A nanobody against a Streptomyces MmpS family membrane protein

A lone phenylalanine stood out among the valines, alanines and methionines of this site, which was built mostly from β-strands. The target was an MmpS family membrane protein from Streptomyces, and the binder a nanobody. All structures and effects on binding described here were computed predictions, and none was measured.

Target sequence: MTIHDPHRPGEGMVTFRVTGQGVDDLTYAVQAPGDSGSEEQVTRPELPWFVVTEARGVGAMPMLTLTLDGPDAYAECEILTDGAPAVRGTVHGPAATAVFMARAAAS

Starting nanobody: QLQLQESGPGLVKPSETLSLTCTVSGGSISNRLYAWGWIRQPPGKGLEWIGDIFYSGYPFYNPSLENRVTISVDTSKNQFSLKLSSVTAADTAVYYCARGESTRFGGRYLDVRGQGTLVTVSS

This is the structural model for those sequences.
């Protein structure tokens, strides 16, 4: 029985997932208001690619930026927050730059 | 057919405001399906989304920049603009204008359409 999980409720978990081919570069971050944050850059990731990271702070916005290069390049991108889909989209090459952002305004 | 072209000064002094305009041709900025936005790439770094705006004037900004950025639309000129205040050397980058579309669950996808313009922040 682990005892650490019950005392860490409320931490946000963000999953970035990319499938496809021909991704030249990607950058992911979870940005909060007033926070310079940090971005993580991955050059020519092997696909399928994913990472799980933590989101902290109110108003945090997960972001995924990627560039495609090549005649058959395409990518399917997902951002999940706490295991639930928050963004999903597809981008096609041969040359494209795409930004996916998970935070949506309440309406 | 659709073309986006950046224009504005290539050199900006520290503490001043960076100001760029994107002119849209071959399509209408008033199209309800699209957002219009700005992406930048500092030397040797990845791409950073700055923000975007629908033709109605509703903006959405990168939280890390939101207190310094203003994006606006001029539908009569088929243009949109970027103002980034209080610049430092960290704001030196190639700036691109882009067209965006909504994705599922309220996210957005931006397609970089401009050639890019280098803006250097220097004394």

Numbering runs sequentially along each chain and follows no antibody scheme. At the start, binder Leu110 and Val112 in CDR3 paired their backbones with target Val99 and Thr97, while binder Tyr109 lay against that phenylalanine, Phe100. The nanobody's framework covered target Met61, Met63 and Met101.

The first variant changed binder Thr103 to Ile, Arg108 to Leu and Leu110 to Asn. The threonine and arginine only grazed the target, while the leucine made the backbone bond to target Val99. Interaction was predicted to be disfavoured. No reliable pose emerged, so the contacts could not explain the loss.

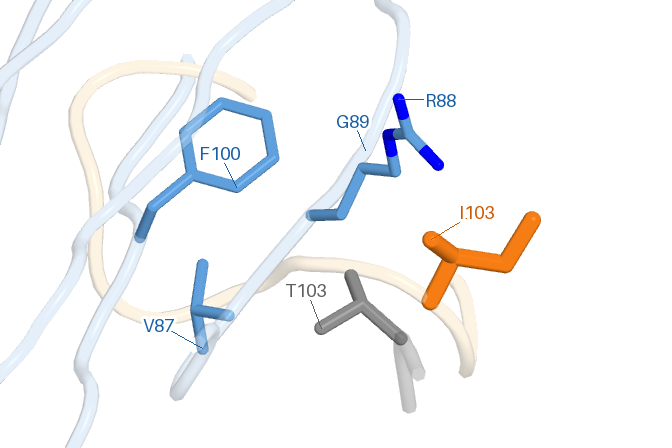
Thr103 to Ile is laid onto the parent's pose near target Val87, Arg88 and Phe100, with the old side chain gray, the new one orange and target residues blue. These views use one predicted model apiece and draw its polar contacts as dashes; the text counts only contacts that most of the models share.

Next came Arg104 to His with Tyr109 to Ser. The arginine sat near the like charge of target Arg88, and the tyrosine rested on target Ala98 and Phe100. The modelled interface was plausibly as stable as before. Histidine brushed Arg88, and serine kept only the Phe100 contact. Reduced repulsion may have offset reduced packing.

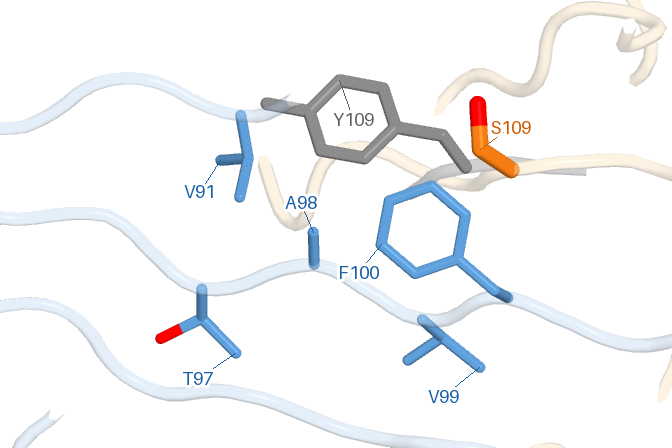
Tyr109 to Ser is shown beside target Ala98, Val99 and Phe100.

Leu110, the backbone partner of target Val99, was then changed to Tyr alone. This seemed to do nothing for predicted binding. The backbone bond survived, as it needs no particular side chain, and the ring leaned on Val99, but binder Tyr109 lost touch with target Ala98.

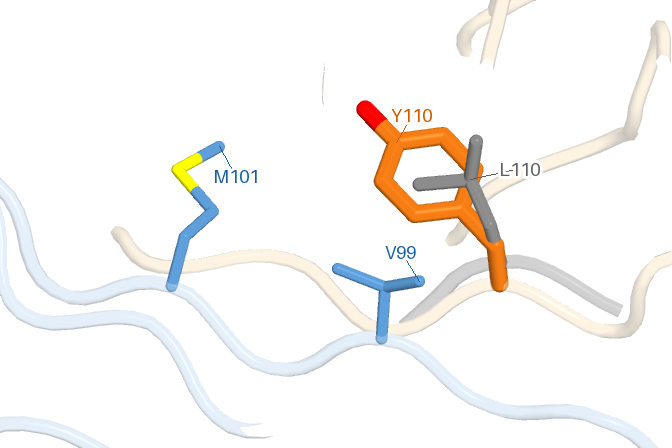
Leu110 to Tyr is shown with target Val99 and Met101.

Phe105 to Ile was paired with Val112 to Asn. The phenylalanine covered target Pro85 and Ala86, and the valine met target Thr97 through both backbone bonding and packing. The pair was predicted to be strongly affinity-reducing. The binder could not be placed with confidence, perhaps because two separate packing sites had been disturbed at once.

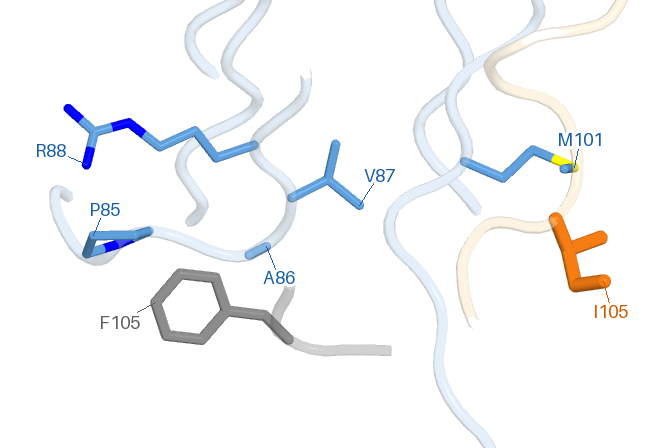
Phe105 to Ile is laid onto the parent's pose near target Pro85, Ala86 and Val87.

Another variant combined Leu110 to Phe with Asp111 to Arg. Beside the leucine's bond to target Val99, the aspartate had only skimmed target Thr97. This variant was predicted to bind far better and became the parent. Phe110 kept the backbone bond and reached target Met101, while Arg111 hydrogen-bonded to the backbone of target His92. Binder Ser64 also gained a hydrogen bond to target Gln31. A ring suits a methionine surface, and arginine can donate to a backbone carbonyl where aspartate cannot, so either mutation could have contributed.

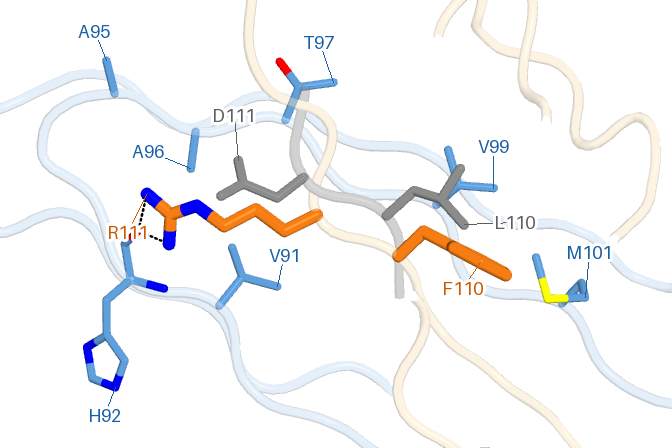
Leu110 to Phe and Asp111 to Arg are shown with target His92, Thr97, Val99 and Met101.

On this parent, Phe105 to Ala came with Gly106 to Arg. The ring had lain over target Pro85 and Ala86, with the glycine just touching Ala86. The model suggested far lower affinity than before. It gave no dependable pose, leaving lost packing and lost glycine flexibility as possible causes.

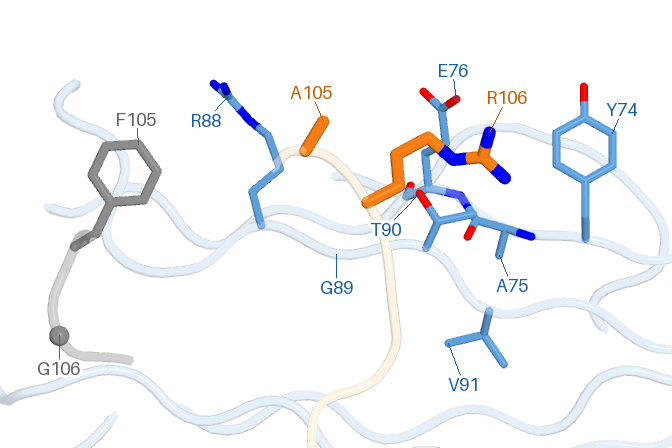
Phe105 to Ala and Gly106 to Arg are laid onto the parent's pose near target Glu76, Arg88 and Gly89.

The same two contacts were altered again by Phe105 to Tyr with Gly106 to Arg. Interaction was predicted to be strongly disfavoured, again without a reliable pose. Keeping an aromatic ring did not rescue the pair, which cast suspicion on the shared arginine, although it was never tested alone.

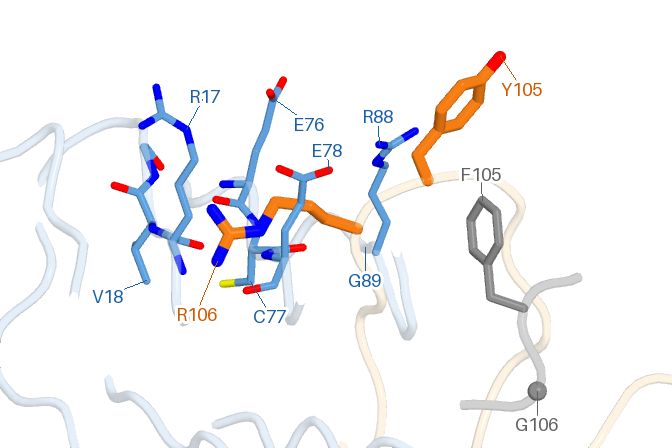
Phe105 to Tyr and Gly106 to Arg are laid onto the parent's pose near target Glu76, Glu78 and Arg88.

Phe105 to Leu changed only the side chain over target Pro85 and Ala86. The computed interface was plausibly less stable. Leucine touched just Ala86, and binder Gly107 lost its backbone bond to that residue. The broader ring probably helped seat this stretch of the loop.

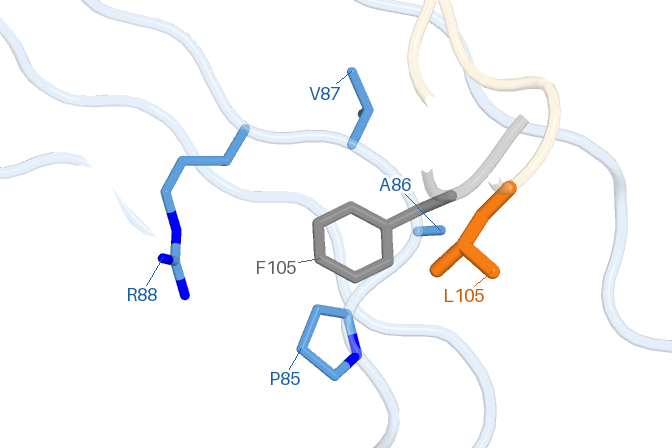
Phe105 to Leu is shown against target Pro85 through Arg88.

Arg104, still close to target Arg88, was next changed to Thr. The mutation seemed to help predicted binding and was carried forward. Threonine made no steady contact with the target, so the gain probably came from removing repulsion between two positive charges. That would fit the earlier histidine variant if its accompanying serine had carried a cost.

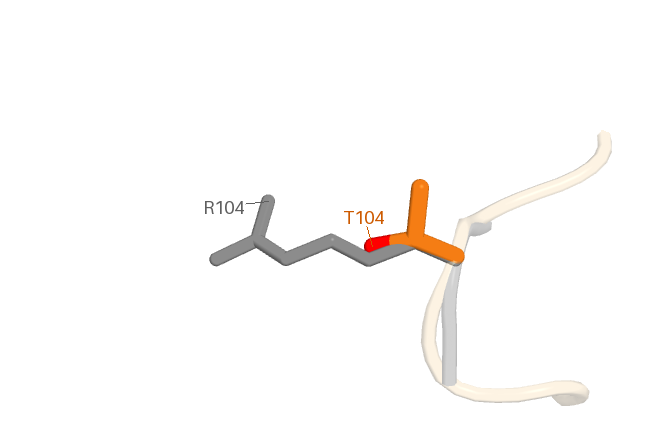
Arg104 to Thr is shown with no target residue near enough to be drawn.

Tyr109 to Gly removed a ring that now lay against target Gly89 and Phe100. The prediction classed it as strongly affinity-reducing. Glycine made only glancing contact with target Val99 and Phe100. The loss likely reflected both missing packing and a floppier backbone beside the paired segment.

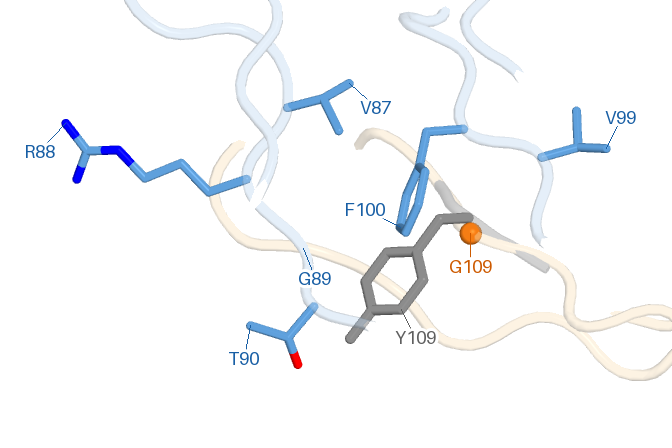
Tyr109 to Gly is shown with target Gly89, Val99 and Phe100.

Arg108 to Tyr was combined with Arg111 to Asn. Arg108 had packed and paired its backbone with target Met101, while Arg111 bonded to the backbones of target His92 and Ala95 and rested on Ala96. The variant was predicted to bind far worse. Tyrosine kept the Met101 contacts and added target Arg103 and Ala105, but asparagine merely grazed target Thr97. The lost Arg111 bonds may have mattered, though the two mutations were not separated.

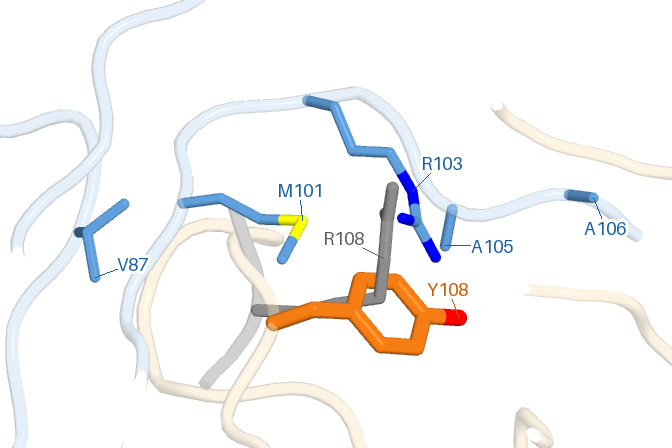
Arg108 to Tyr is shown with target Met101, Arg103 and Ala105.

Phe60 to Asn, in CDR2, came with Tyr109 to Arg. The phenylalanine lightly touched target Arg103, and the tyrosine covered target Gly89 and Phe100. The model put affinity far below the parent's. Asn60 made no lasting contact, while Arg109 stayed on Phe100 and bonded to the backbone of target Thr90. However, binder Gly107 and Arg111 lost their bonds to target Ala86 and His92, suggesting an unfavourable shift of the loop.

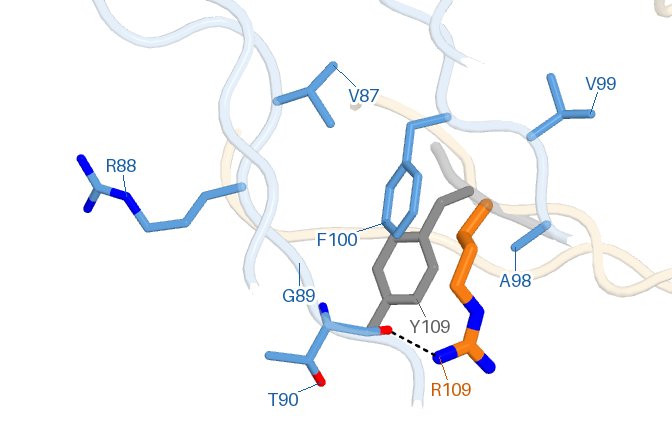
Tyr109 to Arg is shown with target Gly89, Thr90 and Phe100.

Phe105 to Val, Gly106 to Tyr and Arg111 to Thr together altered the contacts at target Pro85 and Ala86 and the bonds to target His92 and Ala95. Predicted interaction was essentially unaffected, and the parent stayed. Valine and threonine scarcely touched the target, but Tyr106 packed against Ala86 and made a backbone bond to target Arg103. These new contacts may have compensated, so neither Phe105 nor Arg111 appeared indispensable.

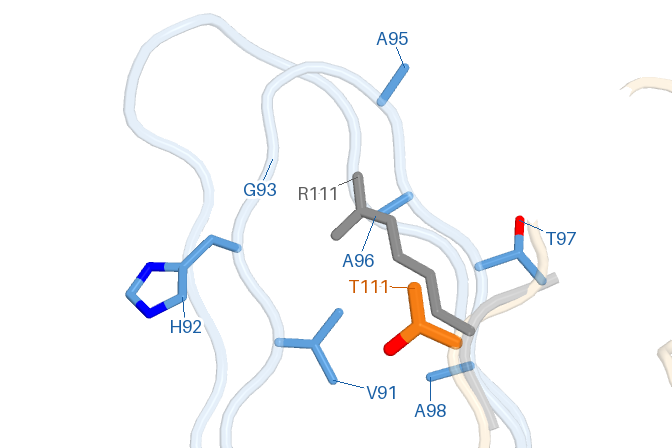
Arg111 to Thr is shown with target His92, Ala95 and Thr97.

The next variant carried Asp52 to Asn, Gly107 to Met and Arg108 to Lys. The aspartate had no steady partner, while the glycine and arginine made backbone bonds to target Ala86 and Met101, respectively. The modelled interface was plausibly far less stable. Met107 took over the bond to Met101, leaving Lys108, like Asn52, with only faint contacts. The loop appeared to have slipped by one residue, and framework packing changed too.

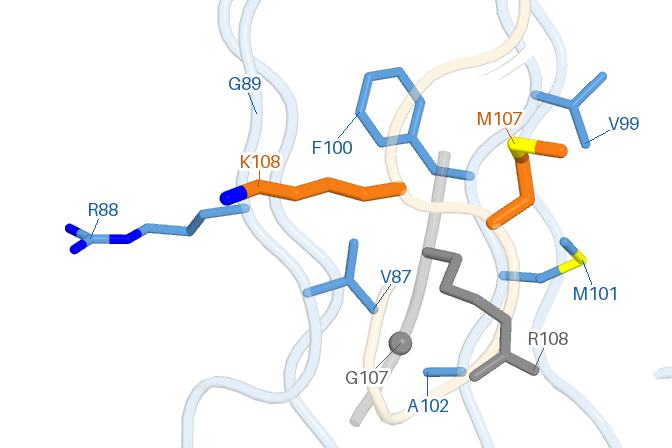
Arg108 to Lys and Gly107 to Met are shown with target Gly89, Phe100 and Met101.

Phe110 to Ile, Arg111 to Gln and Val112 to His replaced the whole segment bonded to target Val99, His92, Ala95 and Thr97. The change seemed to hurt predicted binding badly. All those hydrogen bonds disappeared, and a new one from binder Arg113 to Thr97 evidently did not make up for them. Backbone pairing probably depended on side chains that fitted alongside the strand.

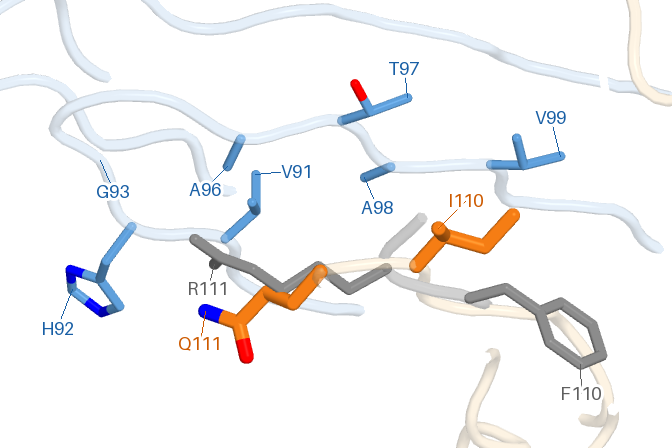
Arg111 to Gln and Phe110 to Ile are shown with target His92, Thr97 and Val99.

Ala35 to Ile, Phe54 to Asn and Arg108 to Gln put one mutation in each CDR. Of the old residues, only the arginine held steadily to the target, at Met101. The set was predicted to be affinity-enhancing, and this variant became the parent. Gln108 kept the backbone bond, and also packed against target Arg103 and bonded to its backbone. That target arginine gained a salt bridge with binder Asp52 and packing from binder Trp49 and Phe60. Removing a nearby positive charge may have let it settle there. Ile35 only brushed it and Asn54 had no steady contact, but either could have helped indirectly.

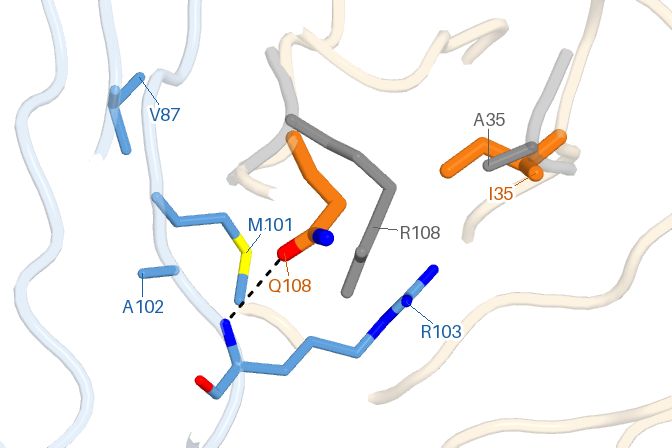
Arg108 to Gln and Ala35 to Ile are shown with target Met101, Ala102 and Arg103.

Asp52 to Gly with Tyr109 to Ala changed the salt-bridge partner of target Arg103 and the ring now lying on target Val91, Ala98 and Phe100. The variant was predicted to bind worse. The salt bridge vanished, binder Trp49 and Phe60 let go of Arg103, and alanine retained only Phe100. Losses at either site could have been responsible.

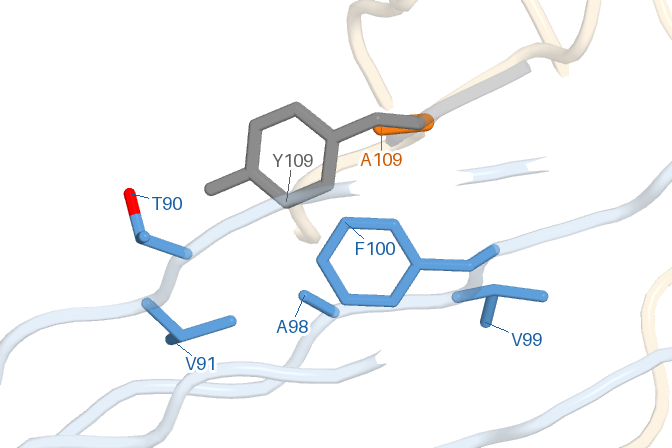
Tyr109 to Ala is shown with target Val91, Ala98 and Phe100.

Binder Thr103 to Tyr was combined with Gln108 to Phe and Val112 to Leu. The threonine rested on target Val87, the glutamine held target Met101 and Arg103, and the valine paired with target Thr97. The model suggested far lower affinity. Tyrosine lost Val87, and phenylalanine kept the Met101 bond and Arg103 packing but not the hydrogen bond to Arg103. Leucine preserved the valine's contacts, so the two aromatic replacements were the likelier causes.

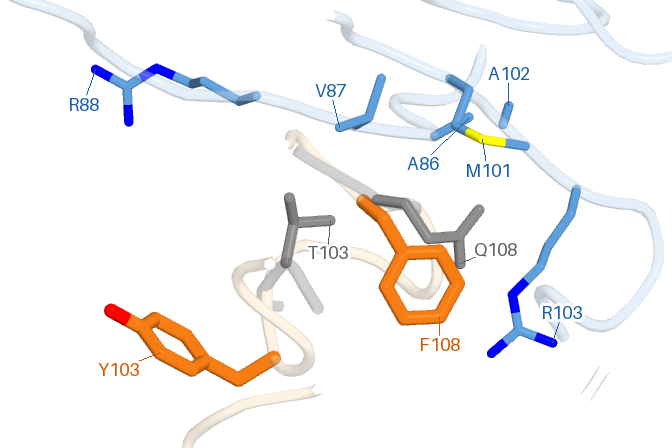
Gln108 to Phe and Thr103 to Tyr are shown with target Val87, Met101 and Arg103.

The best design overall carried Ala35 to Ile, Phe54 to Asn, Arg104 to Thr, Arg108 to Gln, Leu110 to Phe and Asp111 to Arg. It was predicted to bind far better than the start, with a confidently modelled interface.

Final nanobody: QLQLQESGPGLVKPSETLSLTCTVSGGSISNRLYIWGWIRQPPGKGLEWIGDINYSGYPFYNPSLENRVTISVDTSKNQFSLKLSSVTAADTAVYYCARGESTTFGGQYFRVRGQGTLVTVSS

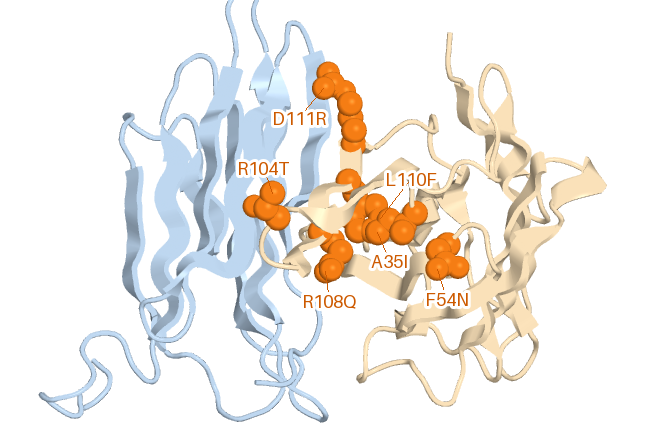
The final complex is shown with the target pale blue, the binder pale orange and side chains that differ from the start as orange spheres.

For this target, the predictions favoured a CDR3 paired along a strand, with the backbones of binder residues 108, 110 and 112 bonded to target Met101, Val99 and Thr97, and binder Gly107 bonded to target Ala86. Along the binder, the best combination was a neutral hydrogen-bonding side chain at 108, aromatic rings at 109 and 110, a long donor at 111 and a compact hydrophobic residue at 112. Binder Phe105 covered target Pro85 and Ala86, an uncharged residue at binder position 104 suited the neighbourhood of target Arg88, and binder Asp52, Trp49 and Phe60 surrounded target Arg103. The predictions went against a positive charge at binder position 104, glycine at 109, trimming Phe105 without a compensating contact, and combinations that put arginine at 106 or an aromatic ring at 108, or that pulled the loop out of register.